Biochemist: A helix tryptophan, flanked by arginines, marks this site on the damage-inducible protein DinB from Actinomycetota. The target is: MTISLETILRHMGWANQQIFSQMSHLPDEALGAYITNQEWHVAEILSHITRSADWYVYRISGRQVTETTMPTTMKDIKDLAKKLEKFDSELLELAKQSDRVIEVSRDGVITHWQAATILSQAVHHAIEHRCQAVTALEFKGYKAPDLDDYDVWGYELSTK

The starting nanobody is: QVQLQESGGGLVQAGGSLRLSCAASGRTSSLYATGWYRQAPGKEREFVATIYESNYTFYADSVKGRFTISRDNAKNTVYLQMNSLKPEDTAVYYCAARDYDDIFSSRRGRGGPDYWGQGTQVTVSS

The predicted pose of the binder on its target:
């Protein structure tokens, strides 16, 4: 019996929902917050997290990618969160399957990756970009989500 | 591949207006965003404005309220309307475009276009 990826993927889905929920209470102008690169602003980062999750599911499962649009208001964040919740749930279901080699064809180049590698990338990607979004909010003076509200310890306590 | 060609640059008096055009050709259906960057002599290239496939627009703070980015999908052309021009707006203006994300896009913390035009000179005289 070995420790699996399920807990980490469950936390990822939960943490994404916690942060999107807290951010949805900020004024719409917060979507434009950035650190040093103006085009890497909160709206872009949140859209990128969501679109990337969709692509990770596609690469492992072969199901068709969907359309994800840029949020223009905090109301749009709720719609984006619903899409991300679905994609994160799909990633969790894929993690219950046996590992396998995934063939990725891009620009005529074929590479091979373990499904576990792609699932691991999904987790790291979400963590890193959540941090970037929170930091951009803090840098511009907004009340940003607190890491203590969406960490792994809080996740475990929430499951009882 | 995508090819980008700018036009509409020139010399204009402070307070004047110009409209830049960026004609795109090739596999333009793969583009997620198209925008404008500029580089003044001796300075680093800086972001000006972008328009996304969803028609969401985003502007650098220095041009907000003065510049408007727009798109004509039938012509595969993106425009930058520049009003109330200042001498500080003098630069080479580059059209640039970005493809959709993929699982290898871990560099998104830098941001940045995949395709660049040749540039068009805008000179604003005082």
């Amino acid at each position: 019996m070995t420790i699996s990826l399920e807990t980490i993927l469950r936390h990822m889905g939960w943490a994404n929902q916690q942060i999107f929920s807290q951010m949805s209470h900020l004024p719409d102008e917060a979507l434009g917050a950035y650190i040093t690169n103006q085009e890497w602003h909160v709206a872009e980062i949140l859209s990128h997290i969501t679109r990337s999750a969709d692509w990770y599911v596609y690469r492992i499962s072969g199901r068709q990618v969907t359309e994800t649009t840029m949020p223009t208001t905090m109301k749009d964040i709720k719609d984006l969160a619903k899409k991300l919740e679905k994609f994160d749930s799909e990633l969790l279901e894929l993690a219950k399957q046996s590992d396998r080699v995934i063939e990725v064809s891009r620009d005529g180049v074929i590479t091979h990756w373990q499904a576990a590698t792609i699932l691991s990338q999904a987790v790291h990607h979400a963590i890193e970009h959540r941090c970037q979004a929170v930091t951009a909010l803090e840098f511009k003076g907004y009340k940003a989500p607190d890491l203590d509200d969406y960490d792994v310890w809080g996740y475990e306590l929430s499951t009882k | 591949q995508v090819q980008l060609q700018e036009s509409g640059g020139g010399l204009v008096q402070a307070g004047g207006s110009l409209r830049l055009s960026c004609a795109a050709s090739g596999r333009t259906s793969s583009l997620y965003a198209t925008g404008w960057y500029r580089q003044a002599p001796g300075k680093e290239r800086e972001f000006v404005a972008t328009i996304y496939e969803s028609n969401y627009t985003f502007y650098a703070d220095s041009v907000k309220g003065r510049f408007t980015i727009s798109r004509d999908n039938a012509k595969n052309t993106v425009y930058l309307q520049m009003n109330s021009l200042k001498p500080e707006d003098t630069a080479v203006y580059y059209c640039a475009a970005r493809d959709y994300d993929d699982i290898f896009s871990s560099r998104r913390g830098r941001g940045g276009p995949d395709y660049w035009g040749q540039g068009t000179q805008v000179t604003v005289s005082s």

Structural biologist: Every structure and outcome here is a prediction, not a measurement. Numbering runs sequentially along each chain. Mutated residues are the binder's, and their contact partners are the target's.

Biochemist: In CDR3, Y100 rests against target R51 and S106 grazes Q121. Should Y100K with S106G keep, gain or lose binding?

Structural biologist: Likely gain, so this candidate becomes the current lead. The pose shifts: K100 lies against W55 and makes a backbone hydrogen bond to it, while G106 has no steady contact. Glycine may help the loop settle, but neither mutation can be credited alone.

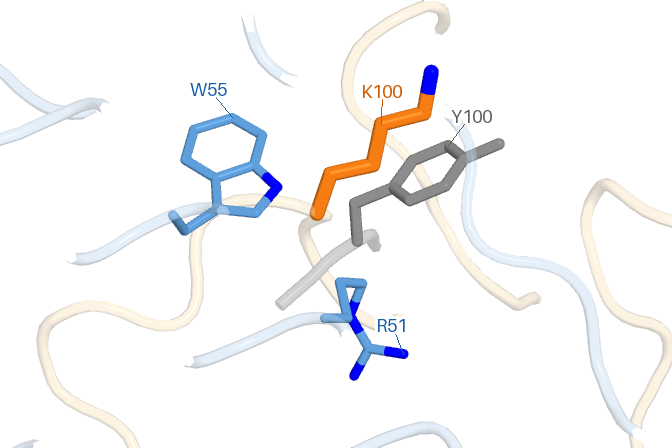
Y100K with target R51 and W55, showing the old side chain gray, the new orange and the target blue. These views use one predicted model apiece and draw its polar contacts as dashes; the description keeps to bonds found in a majority of the models.

Biochemist: D101 now touches W55 and R106 and pairs with R59, while R108 sits near the like-charged R106. What happens with D101W and R108E?

Structural biologist: Binding probably deteriorates. E108 hydrogen-bonds to Q121 and, through backbone, to three histidines, but W101 retains only W55. Losing the salt bridge may outweigh those gains.

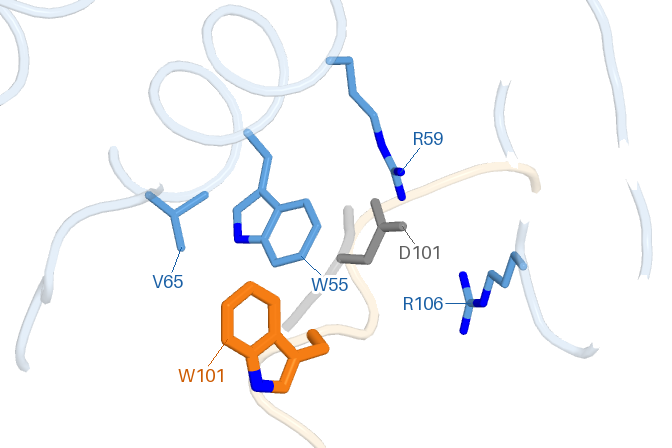
D101W with target W55, R59 and R106.

Biochemist: Y32 in CDR1 hydrogen-bonds to S47 and leans on R51, and D99 touches R106. Does Y32D with D99N improve on the current lead?

Structural biologist: No, predicted binding declines. The pose shifts, D32 scarcely reaches R51, and N99 has no stable partner. Aspartate is probably too short to replace the ring.

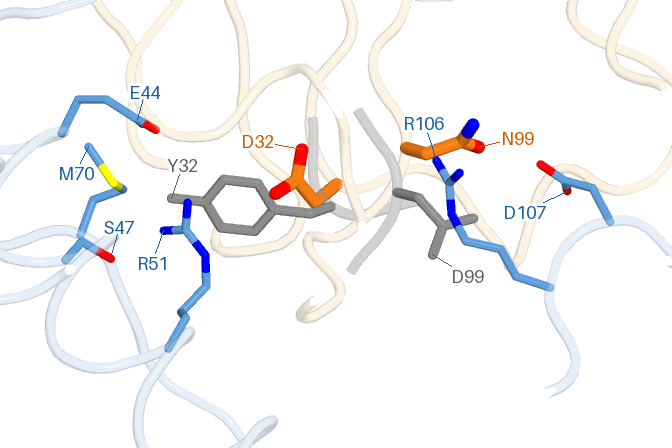
Y32D and D99N with target S47, R51 and R106.

Biochemist: D101 pairs with R59, while D102 pairs with R51 and hydrogen-bonds to S52. What is expected of D101E with D102S?

Structural biologist: A likely loss of binding. E101 keeps R59 but lets go of R106, and S102 holds only S52. Weaker engagement of the target's arginines may be responsible.

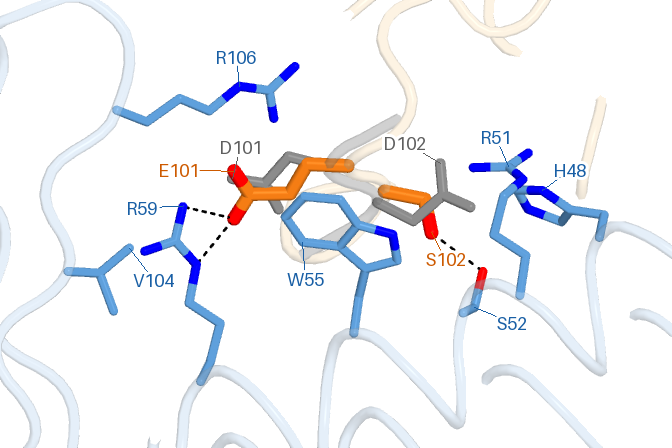
D101E and D102S with target R51, S52, R59 and R106.

Biochemist: R98 forms a salt bridge with E39, and G111 brushes W40. What do R98M and G111I do?

Structural biologist: Binding probably worsens. I111 settles against W40, but neutral methionine cannot preserve the salt bridge, which may matter more.

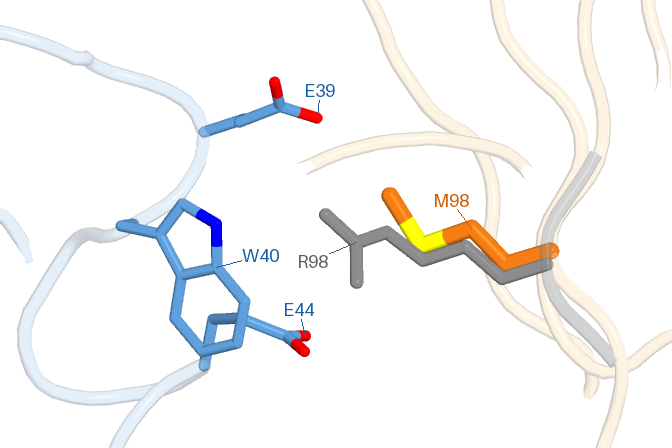
R98M with target E39, W40 and E44.

Biochemist: Binder Y56 in CDR2 hydrogen-bonds to H41 and covers M70 and T72, while K100 contacts W55. Is Y56R with K100L an improvement?

Structural biologist: No, predicted binding falls sharply. R56 keeps M70 and pairs with D76 but abandons H41 and T72, while L100 touches R51 and W55. That patch may prefer a ring, although leucine could share the blame.

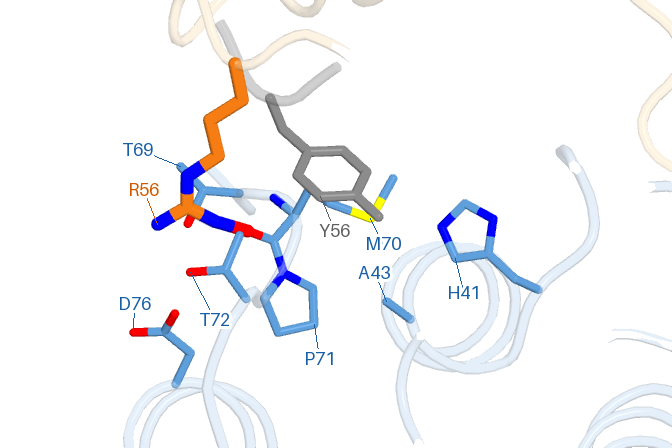
Y56R with target H41, M70, T72 and D76.

Biochemist: Y32 holds S47 and R51, and D114 in CDR3 pairs with R106. Would Y32K with D114W keep, gain or lose binding?

Structural biologist: Likely lose a great deal. No reliable pose emerges, so contacts cannot explain it, though lysine might be repelled by target R51.

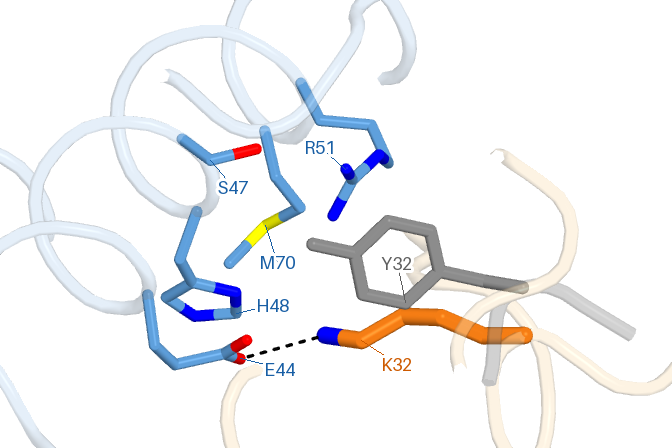
Y32K with target S47, R51 and M70.

Biochemist: F58 in CDR2 lies across G32, Q38 and H41, and D102 pairs with R51. What follows from F58S with D102E?

Structural biologist: Binding probably weakens. S58 only skims Q38 and H41, while E102 trades R51 for hydrogen bonds to H48 and H125. Serine may be too small, and glutamate may misplace the charge.

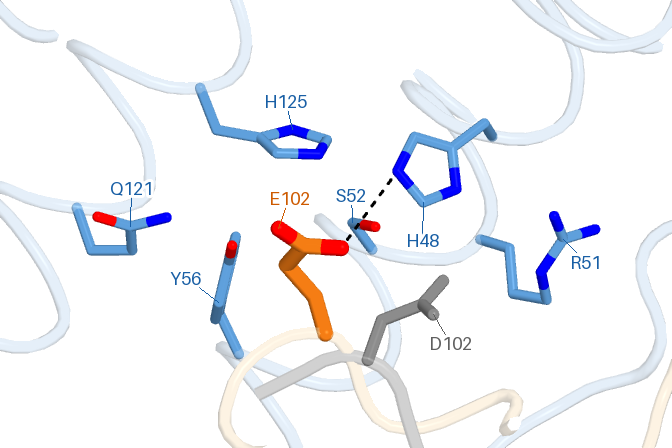
D102E with target H48, R51, S52 and H125.

Biochemist: D99 touches R106 near the target's acidic D107, and P113 grazes E39. Does D99Q with P113Y beat the current lead?

Structural biologist: No, modelled binding declines. Q99 makes little contact, and Y113 hydrogen-bonds to E39. Binder Y32 and Y52 lose their hydrogen bonds to S47 and E44, possibly the greater cost.

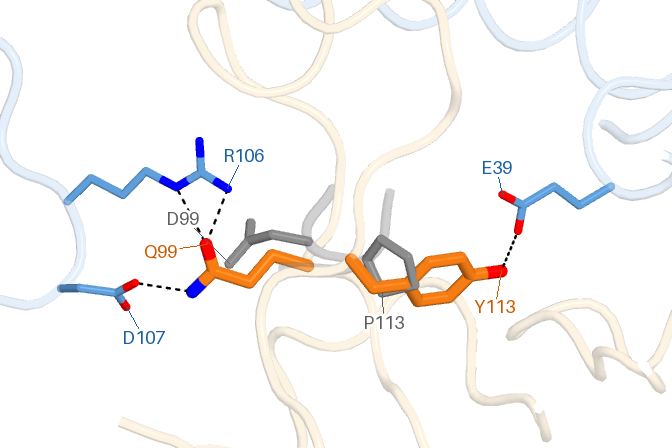
D99Q and P113Y with target E39, R106 and D107.

Biochemist: In CDR3, F104 rests on W113, and S105 hydrogen-bonds to H48, H125 and Q121. What is expected of F104W with S105D?

Structural biologist: A likely gain in binding, making this the current lead. In a shifted pose, W104 lies against R106, which D105 hardly reaches, and binder I103 settles on S52 and W55. Tryptophan's broad ring suits arginine, which may contribute.

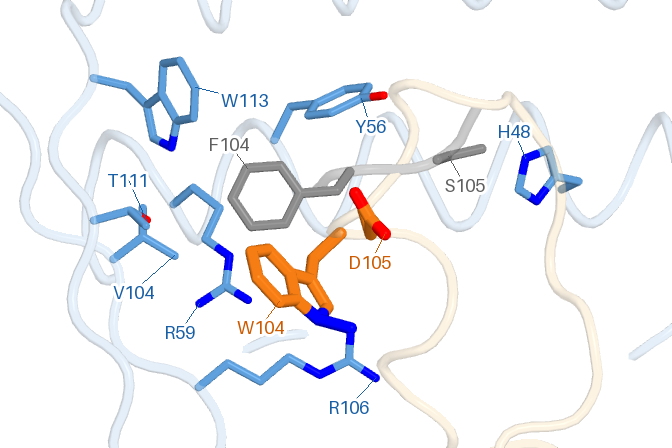
F104W and S105D with target H48, R106 and W113.

Biochemist: D101 now touches W55 and pairs with R106, which D105 grazes. What happens with D101M and D105E?

Structural biologist: Binding probably deteriorates. M101 retains W55 without the salt bridge, and E105 stays peripheral. Binder D102 also loses R51 and I103 loses S52, suggesting a less well seated loop.

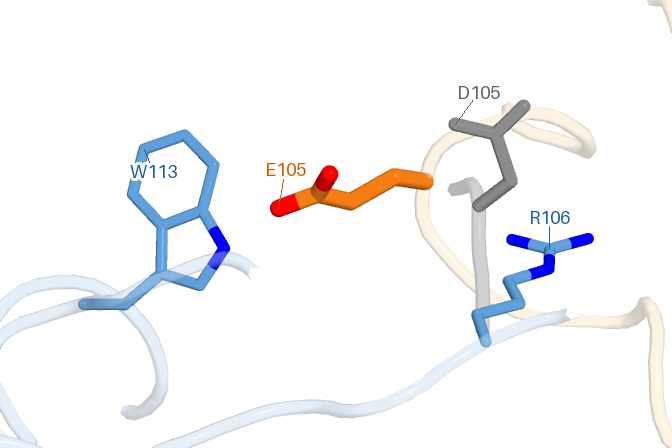
D105E with target R106 and W113.

Biochemist: D102 pairs with R51, and I103 nestles among R51, S52 and W55. Is D102E with I103E better than the current lead?

Structural biologist: No, predicted binding drops. Both glutamates make only glancing contacts. The surface around target W55 probably favors a hydrophobic partner, and the R51 salt bridge is gone too.

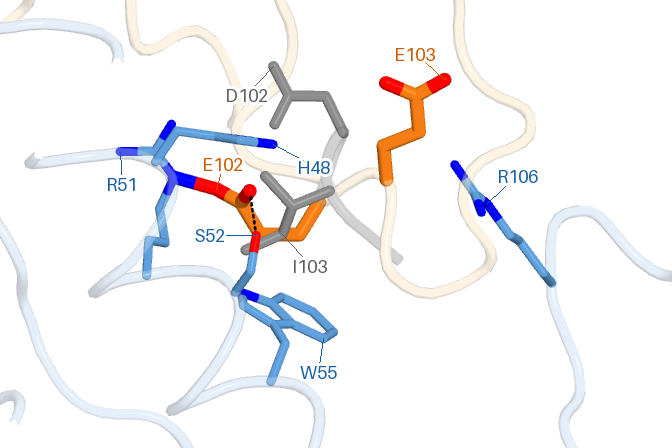
D102E and I103E with target R51, S52 and W55.

Biochemist: D101 engages W55 and R106, while R110 leans on W40. Should D101E with R110G keep, gain or lose binding?

Structural biologist: Likely keep it, and the current lead stays. E101 just brushes W55, as G110 does W40, so the former contacts seem dispensable in this pose.

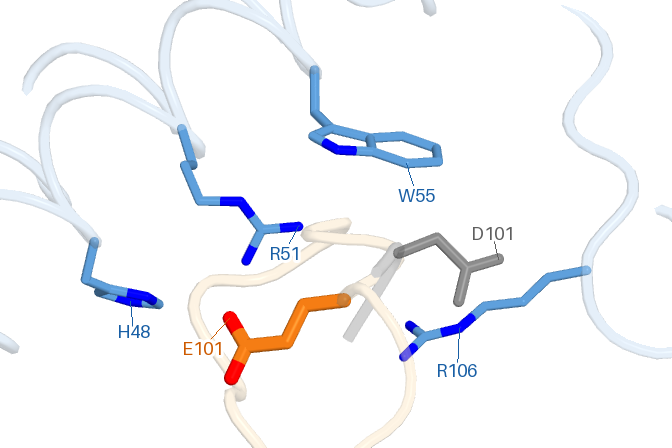
D101E with target W55 and R106.

Biochemist: Y32 contacts S47, R51 and now M70, while D114 barely reaches R106. What do Y32S and D114P do?

Structural biologist: Binding probably deteriorates greatly. The pose shifts, and neither new residue holds the target. Losing the ring may remove an anchor, and proline may distort CDR3.

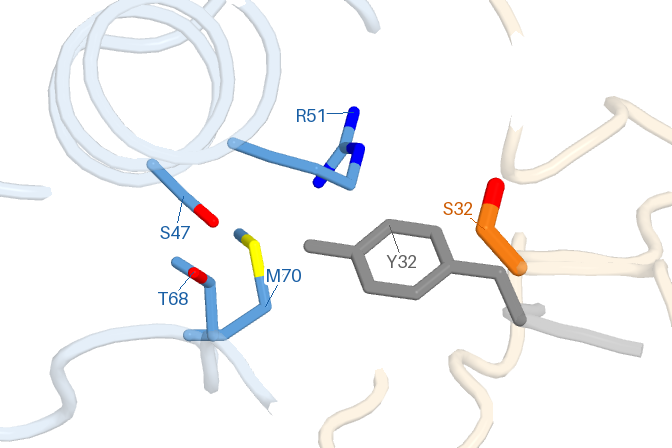
Y32S with target S47, R51 and M70.

Biochemist: Binder Y56 covers M70 and T72, and I103 contacts R51, S52 and W55. Does Y56F with I103Y improve binding?

Structural biologist: No, it is predicted to decline steeply. F56 keeps both partners, but Y103 leaves the helix for R106. Tyrosine may be too bulky there, though the hydroxyl missing at position 56 could also matter.

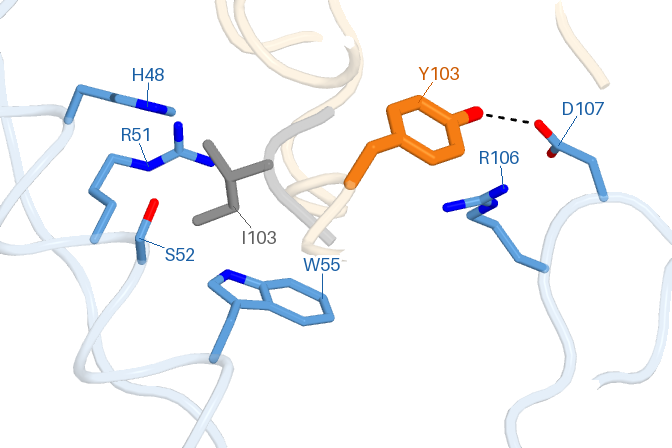
I103Y with target R51, S52, W55 and R106.

Biochemist: F58 touches G32, Q38 and H41, and G111 has no steady partner. What happens with F58N and G111P?

Structural biologist: Binding probably improves, and this candidate becomes the current lead. N58 retains H41 and hydrogen-bonds to the Q38 backbone, while P111 fits against E39, W40 and E44. An amide suits exposed backbone and proline may stiffen the loop, so either could help.

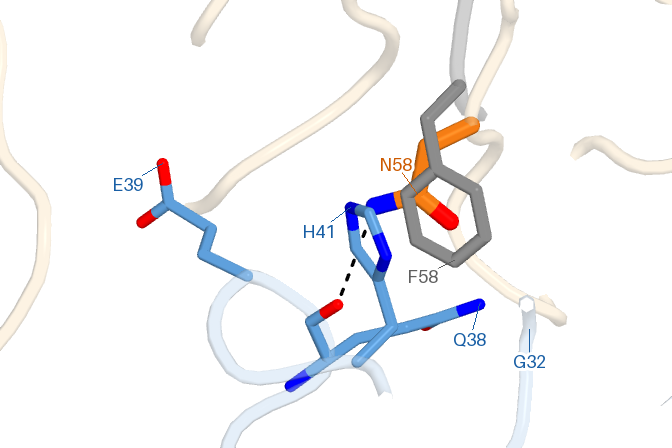
F58N with target G32, Q38 and H41.

Biochemist: Which design is best overall?

Structural biologist: The one carrying F58N, Y100K, F104W, S105D, S106G and G111P, predicted to bind far better than the start: QVQLQESGGGLVQAGGSLRLSCAASGRTSSLYATGWYRQAPGKEREFVATIYESNYTNYADSVKGRFTISRDNAKNTVYLQMNSLKPEDTAVYYCAARDKDDIWDGRRGRPGPDYWGQGTQVTVSS

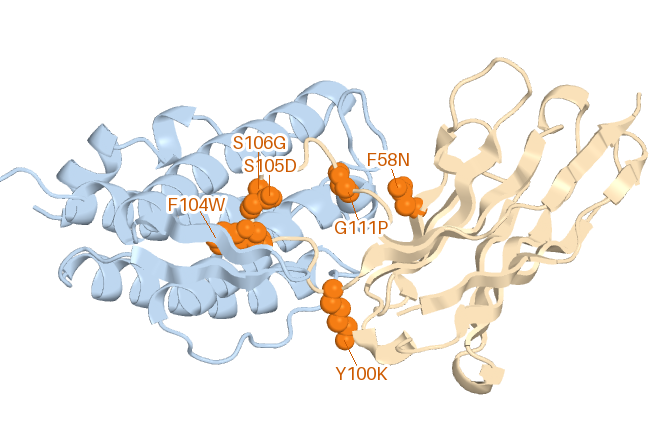
The final complex, with the target pale blue, the binder pale orange and mutated side chains as orange spheres.

Biochemist: What does this target want from a binder?

Structural biologist: The predictions favor tyrosines at binder positions 32, 52 and 56, surrounding target M70 and offering hydrogen bonds. Binder Y37, F47, N58 and D61 hold the target loop around Q38 and E39, R98 supplies a positive charge for E44, and P111 sits against W40. Compact, hydrophobic I103 suits target W55, and a large aromatic at binder position 104 suits R106.

They disfavor replacing binder Y32 with small or charged residues, making I103 acidic or bulky, neutralizing R98, and changing Y56 or D102. Because the mutations come in pairs, each of these preferences remains an inference.